The target was the K Homology domain-containing protein from Nocardia puris.

Target sequence: MAERRSSATETVTIGTTIYTVAMSTFVATLTGPRGATYTAVENIRSGTWSVITGSGRPLTVGGRVVRMRRHGNQFEVLGPAGPHSR

Starting nanobody, numbered sequentially along the chain: EVQLLESGGGLVQPGGSLRLSCAASGRTSRIYAMGWFRQAPGKGREFVATIRWRDGSTYYGDSVKGRFTISRDNSKNTAYLQMNSLRAEDTAVYYCAAIAWGSGDYDDDDYYIYWGQGTQVTVSS

In silico complex, binder last:
Amino acid sequence: MAERRSSATETVTIGTTIYTVAMSTFVATLTGPRGATYTAVENIRSGTWSVITGSGRPLTVGGRVVRMRRHGNQFEVLGPAGPHSR
Amino acid sequence: EVQLLESGGGLVQPGGSLRLSCAASGRTSRIYAMGWFRQAPGKGREFVATIRWRDGSTYYGDSVKGRFTISRDNSKNTAYLQMNSLRAEDTAVYYCAAIAWGSGDYDDDDYYIYWGQGTQVTVSS
């Protein structure tokens, strides 16, 4: 069942930064190009995913909290922090 | 606010075991999940394990899978990390984490991680 190799190569772009994604059922680890590690967590109330920095605070881009939607092993960044908000 | 009180660290020989505890207090009704991260000298903070509070679902980092077990006691608002078959590379400060809705400052949909003070685990002969 682990025949799909997408987890090690999956990425998401948040703002202008590309993160490598390691995904599980309700949590994911996002690793930035400088090695910073953030935690993505499923928000059961909205069905979206929150991104939390190492300080424990929500990740923001342009003053807005980042939200993502999960599609299998990939994330879609929503709203102003997504690809279209650049 | 969620406050976390950690215990159970120390010095252990390779192959040994330790059990970490993390008791939550304050606005514990906002806890979505609890878990542990660790940070070795000169490295970033690494995810270790988490348990979803509502249903007990667990997830482990690849480096600890099969050796560490996370569990909970809801009546005590406490999570436990049983660490078996410890190796030198497990040496780190272990931080209990509570993933919870924000403090009510801004938006109910915001998640925060509330951190414990950190507990040193040293695996050395």
């Amino acid at each position: 069942m682990a025949e799909r190799r997408s987890s090690a190569t999956e990425t998401v772009t948040i703002g202008t930064t590309i993160y490598t994604v390691a995904m599980s059922t309700f949590v994911a680890t996002l690793t930035g190009p400088r090695g910073a590690t953030y935690t993505a967590v499923e928000n059961i109330r909205s069905g979206t995913w929150s991104v939390i920095t190492g300080s424990g605070r929500p990740l923001t881009v342009g003053g807005r909290v980042v939200r993502m939607r999960r599609h299998g092993n990939q994330f879609e960044v929503l709203g102003p922090a997504g690809p279209h908000s650049r | 606010e969620v406050q976390l009180l950690e215990s159970g660290g120390g010095l252990v020989q390779p192959g040994g075991s330790l059990r970490l505890s993390c008791a939550a207090s304050g606005r514990t009704s906002r806890i979505y999940a609890m878990g542990w991260f660790r940070q070795a000298p000169g490295k970033g903070r690494e995810f270790v394990a988490t348990i979803r509070w509502r249903d007990g679902s667990t997830y482990y980092g690849d480096s600890v899978k099969g050796r560490f077990t996370i569990s909970r006691d809801n009546s005590k608002n406490t999570a436990y990390l049983q660490m078996n078959s410890l190796r030198a590379e497990d040496t780190a400060v272990y931080y209990c984490a509570a993933i919870a809705w924000g403090s009510g400052d801004y938006d109910d949909d915001d998640y925060y991680i509330y951190w414990g003070q950190g507990t040193q685990v040293t695996v050395s002969s």

All structures and outcomes described here were predicted by computation at the binding interface, and none was measured.

The first step was A33K, in the binder's CDR1, where the alanine only grazed target F26. Computed binding dropped sharply relative to the starting design, which remained the incumbent. The variant could not be placed reliably on the target. A long, charged lysine probably did not fit a space so close to an aromatic ring.

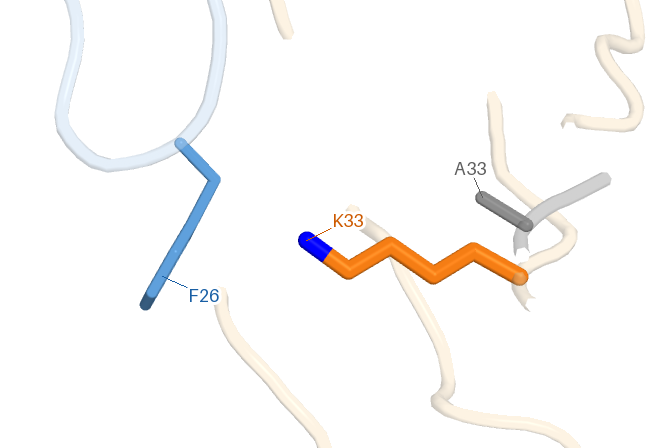
A33K near target F26, with the old side chain in gray, the new one in orange and target residues in blue. Throughout, dashed lines are the polar contacts of just the one model drawn; a bond that most other predictions lack is treated as absent in the text.

Y59W enlarged a CDR2 tyrosine that lay against target S24 and V27. Predicted binding was essentially unchanged, and the tyrosine stayed. The tryptophan still touched S24 but no longer V27, so the extra ring area apparently bought nothing.

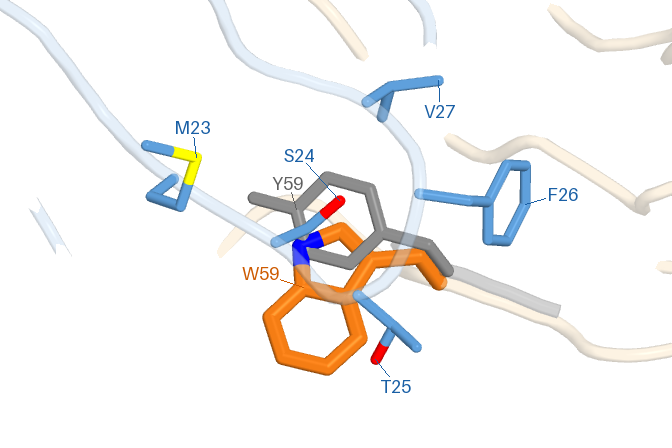
Y59W beside target residues M23 to V27.

Y112E replaced a CDR3 tyrosine that rested on R57 and P58, in a target loop. The calculation disfavored it, and gave no dependable pose. A glutamate might have paired with the arginine, but the result suggested that a flat ring against the arginine and proline was worth more than an opposite charge.

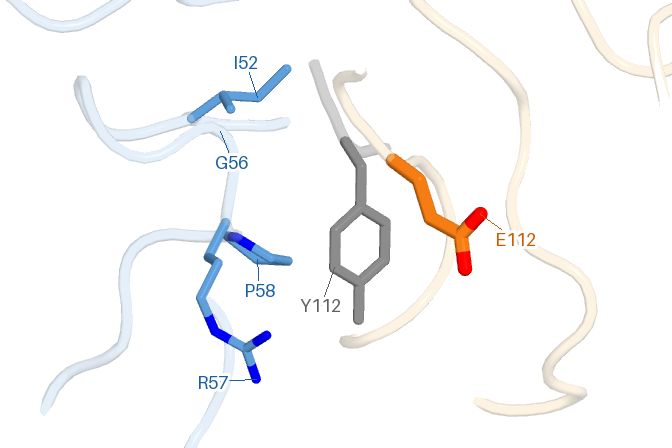
Y112E laid onto the earlier design's pose, with target I52, G56, R57 and P58.

D109E lengthened a CDR3 aspartate whose backbone was hydrogen-bonded to target N43. Computed binding fell a long way, and the placement of the binder became uncertain. A backbone bond did not explain such sensitivity to one added methylene. Since the charge was preserved, the exact reach of the aspartate, or its effect on loop shape, probably mattered.

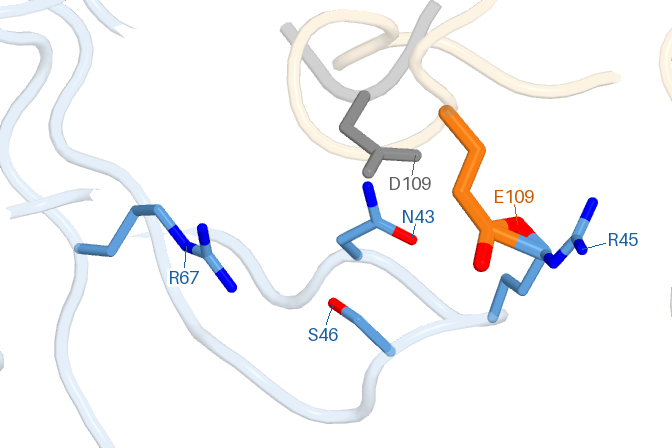
D109E with target N43, R45, S46 and R67.

The next step, Y112L, put a leucine in place of the ring that lay against target R57 and P58. Predicted binding went down, with no trustworthy pose to inspect. Taken with the glutamate result, this implied that hydrophobicity alone was not enough and that the site preferred the broad face of tyrosine.

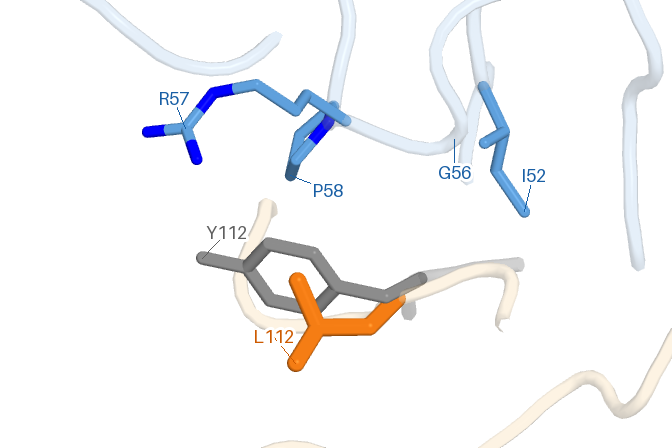
Y112L laid onto the earlier design's pose, with target I52, G56, R57 and P58.

Y32I, R52F and W101F were made together, one in each CDR. Binder Y32 had touched target F26 and V41 and hydrogen-bonded to the backbone of E42. Binder R52 had leaned on target F26, and W101 on target N43 and R45. The set was disfavored by the calculation and yielded no reliable complex. Isoleucine could not supply the tyrosine's hydrogen bond, but no single replacement could be blamed.

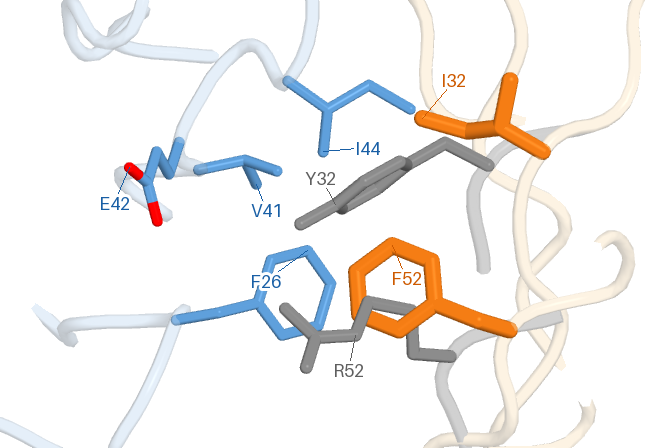
Y32I and R52F with target F26, V41, E42 and I44.

I51L in CDR2 was combined with D109Y and I113H in CDR3. Binder I51 barely reached target F26, and D109 made its backbone bond to target N43. Binder I113 sat against target I52 and shared a backbone-to-backbone hydrogen bond with G56. Computed binding declined steeply, and the pose was unresolved. Losing D109 might have sufficed, given its earlier sensitivity, although the effects could not be separated.

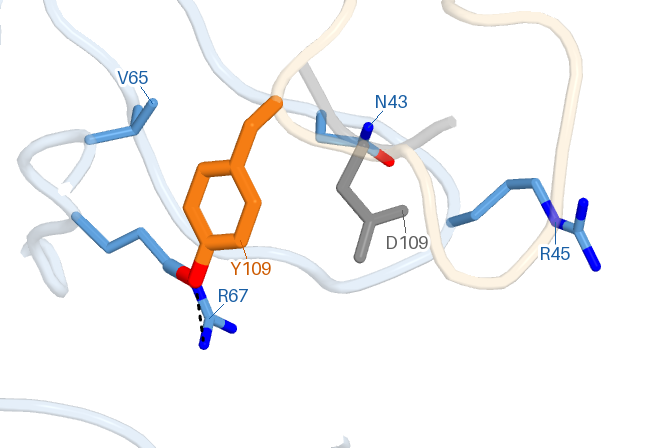
D109Y with target N43, R45, V65 and R67.

D109G, Y112F and I113K then altered the CDR3 residues that met target N43, the R57 and P58 pair, and I52 and G56, respectively. The calculation strongly disfavored the combination and settled on no clear arrangement. Glycine may have loosened the loop, and lysine brought charge to a hydrophobic contact. Whether phenylalanine alone could serve at 112 remained unknown.

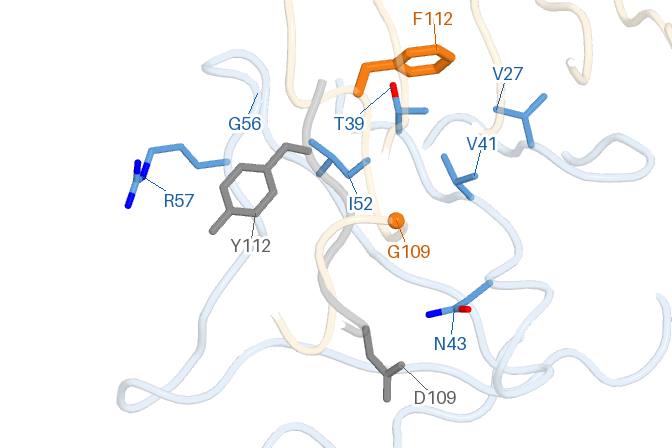
D109G and Y112F laid onto the earlier design's pose, with target V27, T39, V41, N43, I52, G56 and R57.

Y111F removed the hydroxyl from a CDR3 tyrosine that lay across V41, N43 and I52 on the target's strands. Predicted binding held level, so the starting design was retained. The phenylalanine kept those contacts and added target S50. Elsewhere, binder R54 reached target I44, while binder D107 lost its salt bridge to target R67. The hydroxyl seemed dispensable, and the gains and losses may have cancelled.

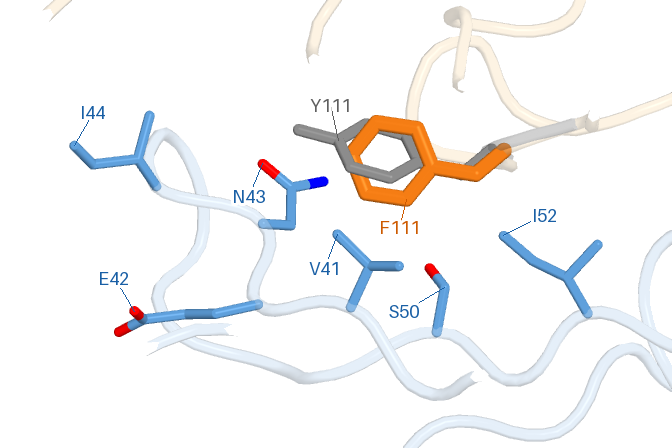
Y111F with target V41, E42, N43, I44, S50 and I52.

Y59S shrank the CDR2 residue that had covered target S24 and V27. Computed binding went up, and this variant became the incumbent. The serine touched target F26 and hydrogen-bonded to its backbone. Binder A33 now met target F26, binder F47 met V27, and the backbone of binder Y60 bonded to S24. Removing the ring probably let this target loop settle closer, which tryptophan would not have allowed.

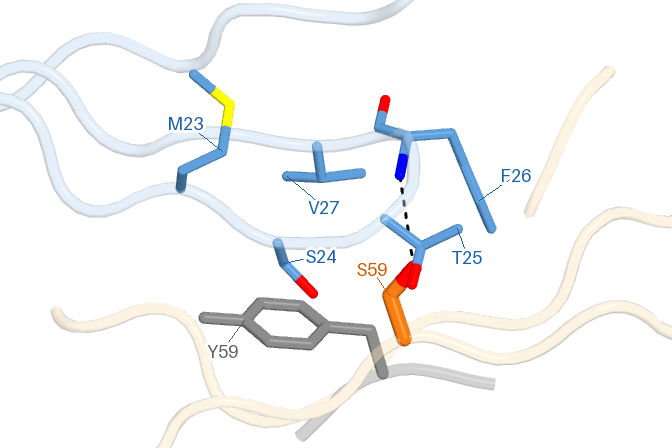
Y59S beside target residues M23 to V27.

The following step combined the reversion S59Y with D110W and Y111E. Binder S59 had engaged target F26. In CDR3, D110 had touched target P58 and V65 and formed a salt bridge with R67, while Y111 covered V41, N43 and I52. Predicted binding was much lower, and no pose could be trusted. The set gave up the serine's advantage, an ion pair and an aromatic contact, any of which could have contributed.

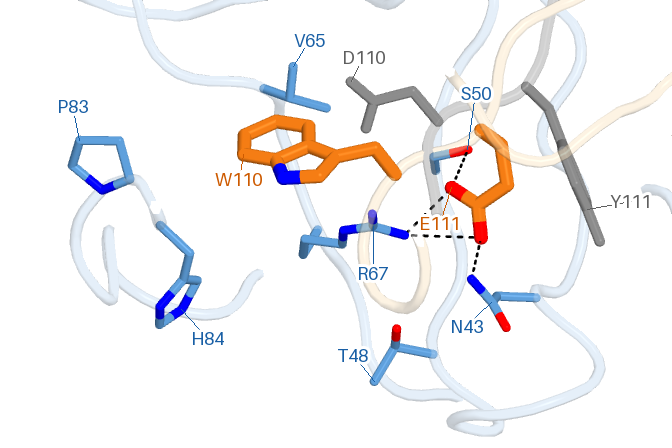
Y111E and D110W with target N43, T48, S50, V65, R67, P83 and H84.

D109P came next. In the incumbent, this aspartate touched and hydrogen-bonded to target N43, and its backbone bonded to both N43 and S50. The replacement was heavily disfavored by the calculation, leaving the binder without a well-defined position. Proline lacks both a carboxylate and a backbone NH, and it restricts loop geometry. As with glutamate, the likely lesson was that this site needed the particular shape of aspartate.

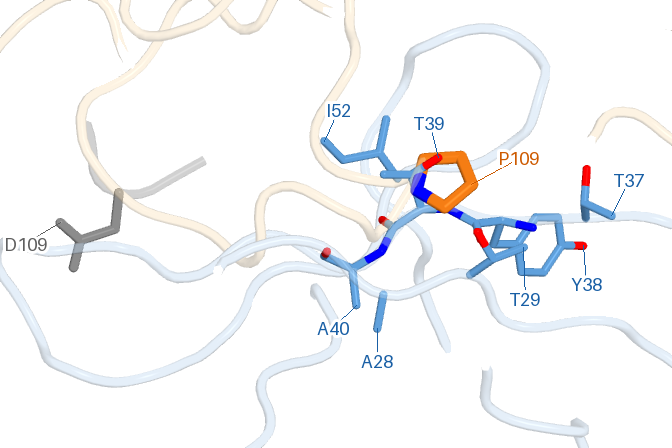
D109P laid onto the earlier design's pose, with target A28, T29, T37, Y38, T39, A40 and I52.

W101D, D107W and I113E were all in CDR3. By then W101 only brushed target R45, D107 paired with target R67, and I113 touched target T39 and I52 while keeping its backbone bond to G56. Computed binding plunged, and the modelled complex was unreliable. The lost salt bridge and the acid placed beside target I52 were both plausible causes, but neither was tested alone.

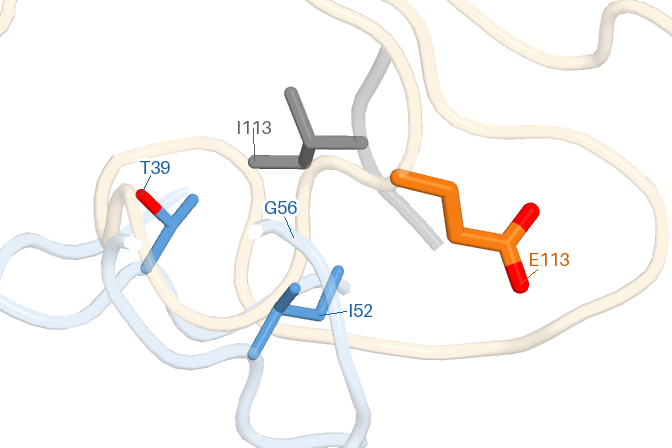
I113E laid onto the earlier design's pose, with target T39, I52 and G56.

T50V in CDR2 arrived with W101F and D108N in CDR3. Binder T50 lay against target F26 and V27, W101 skimmed target R45, and D108 had no consistent partner on the target. The calculation favored the set, and all three replacements entered the incumbent. Valine kept the threonine's contacts, neither F101 nor N108 held a stable one, and binder A33 lost its contact with F26. Exchanging a hydroxyl for a methyl may have suited the nonpolar F26 and V27, but the gain belonged to the group as a whole.

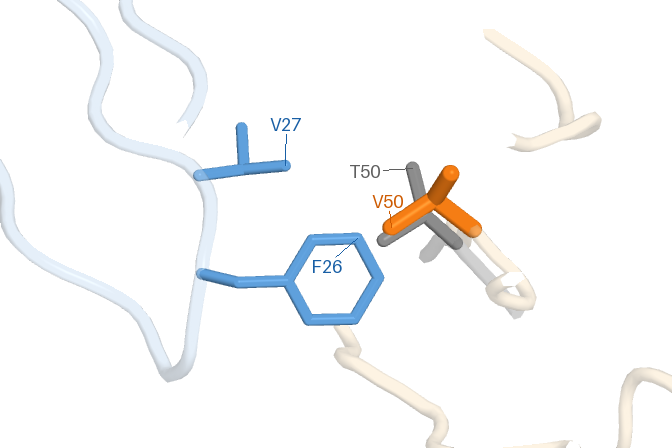
T50V with target F26 and V27.

S59H replaced the CDR2 serine, which now hydrogen-bonded to target S24 and the backbone of T25. Predicted binding decreased, and serine was kept. Histidine made neither bond and instead rested on S24 and V27, as the original tyrosine had. A ring here seemed to trade close polar contacts for less useful surface contact.

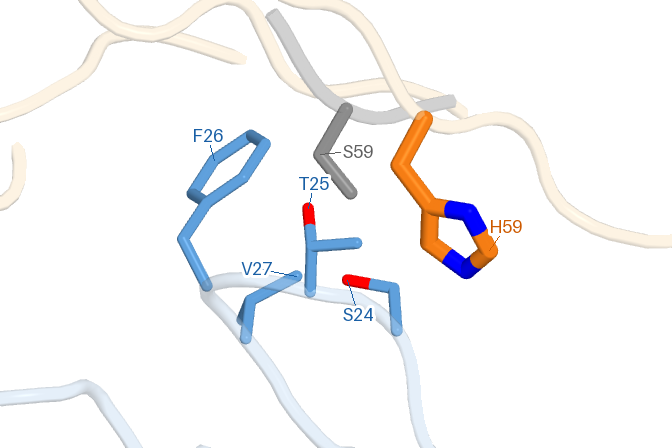
S59H with target S24, T25, F26 and V27.

Y111F was tried again on the current incumbent, where the tyrosine touched target V41, N43, S50 and I52. Computed binding rose, and the replacement was carried forward. Phenylalanine had the same partners, while binder Y32 gained a hydrogen bond to the backbone of target I44 and binder F101 met target R45. Dropping the hydroxyl may have let neighboring residues seat better. Because the same replacement had been neutral earlier, its value appeared to depend on the surrounding sequence.

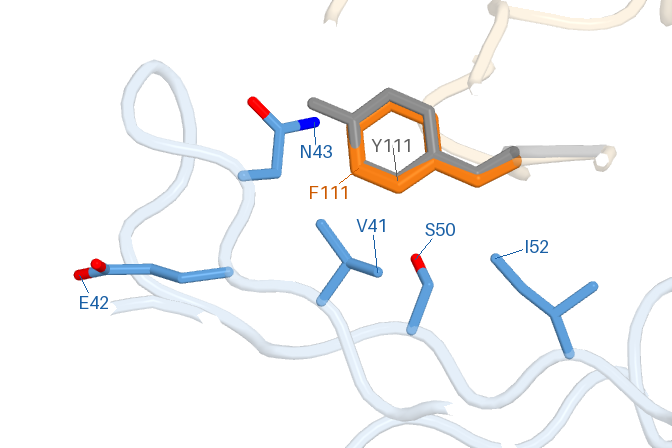
Y111F with target V41, E42, N43, S50 and I52.

F101E put an acid where the CDR3 phenylalanine leaned on target R45. The calculation was indifferent, and the incumbent stood. The glutamate formed no lasting contact, even with that arginine nearby. Position 101 therefore looked peripheral, with little to lose from the ring or gain from the charge.

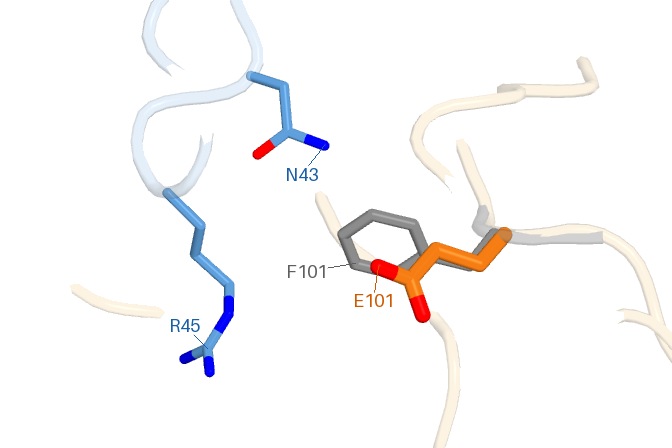
F101E with target N43 and R45.

I113G removed the CDR3 side chain that touched target I52, at a residue whose backbone bonded to target G56. Predicted binding weakened, so isoleucine stayed. The backbone bond survived, but the side-chain contact vanished and binder F101 left target R45. Binder I99 now reached target I52, Y106 made a backbone bond to N43, and D107 paired with target R45. These additions apparently did not make up for the lost hydrophobic contact or for glycine's flexibility.

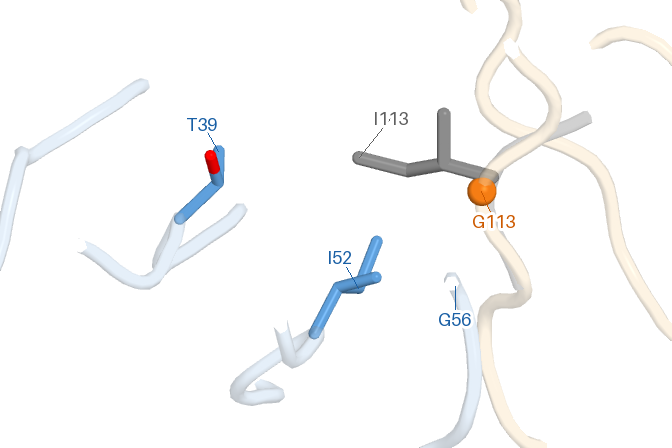
I113G with target T39, I52 and G56.

F111D placed a carboxylate where the CDR3 ring covered target V41, N43, S50 and I52. It was disfavored by the calculation and was not adopted. The aspartate touched and hydrogen-bonded to N43 and S50 and formed a salt bridge with R67, while binder F101 reached target I44. However, position 111 no longer touched V41 or I52, and binder Y32 lost V41 and its bonds to the backbone of E42 and I44. The new polar contacts seemed a poor exchange for a ring that covered a hydrophobic patch and may have supported CDR1.

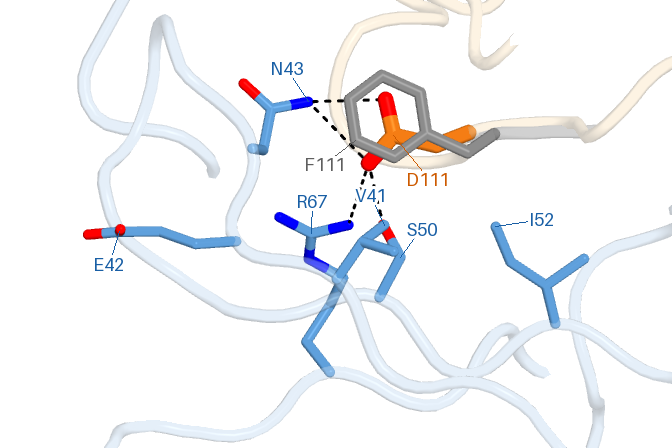
F111D with target V41, E42, N43, S50, I52 and R67.

The best design overall carried T50V, Y59S, W101F, D108N and Y111F. The calculation favored it over the starting nanobody by a wide margin and modelled its interface with confidence.

Final sequence: EVQLLESGGGLVQPGGSLRLSCAASGRTSRIYAMGWFRQAPGKGREFVAVIRWRDGSTSYGDSVKGRFTISRDNSKNTAYLQMNSLRAEDTAVYYCAAIAFGSGDYDNDDFYIYWGQGTQVTVSS

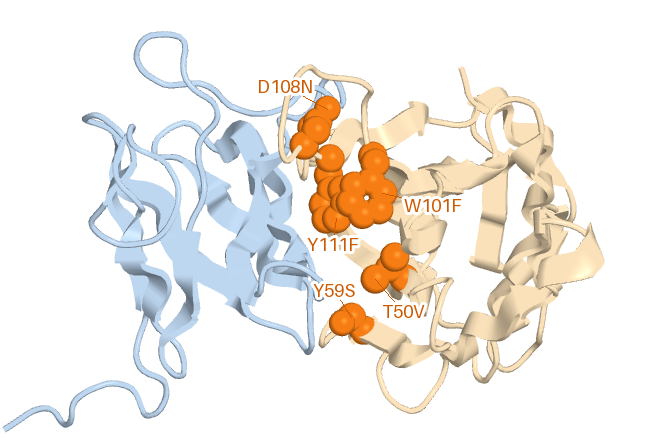
The whole final complex, with the target in pale blue, the binder in pale orange and the side chains that differ from the start as orange spheres.

For this target, the predictions favored a CDR3 that covered the hydrophobic strand residues V41 and I52 and reached the neighboring loops. That meant an aromatic ring at binder position 111, preferably phenylalanine in the final background, and tyrosine at 112 against target R57 and P58. At 113 it meant a hydrophobic side chain such as isoleucine, beside the backbone bond to target G56. Aspartate was favored at 109, where it finally bonded to target N43 and S50 and paired with target R45. Binder D110, paired with target R67, and binder Y32, bonded to the backbone of target E42 and I44, also looked worth keeping, though both were replaced only in combinations.

At target S24 to V27, the predictions favored a small hydrogen-bonding serine at binder position 59. Valine at 50 suited the nonpolar F26 and V27, although its own contribution was never isolated. Binder framework residues F37, F47, Y60 and W115 extended the modelled interface, while position 101 appeared tolerant.

The calculation argued against lysine at 33, rings at 59, any of the tested departures from aspartate at 109, leucine at 112 and glycine at 113. It also argued against exchanging the rings at 111 and 112 for acids, even with target arginines close by.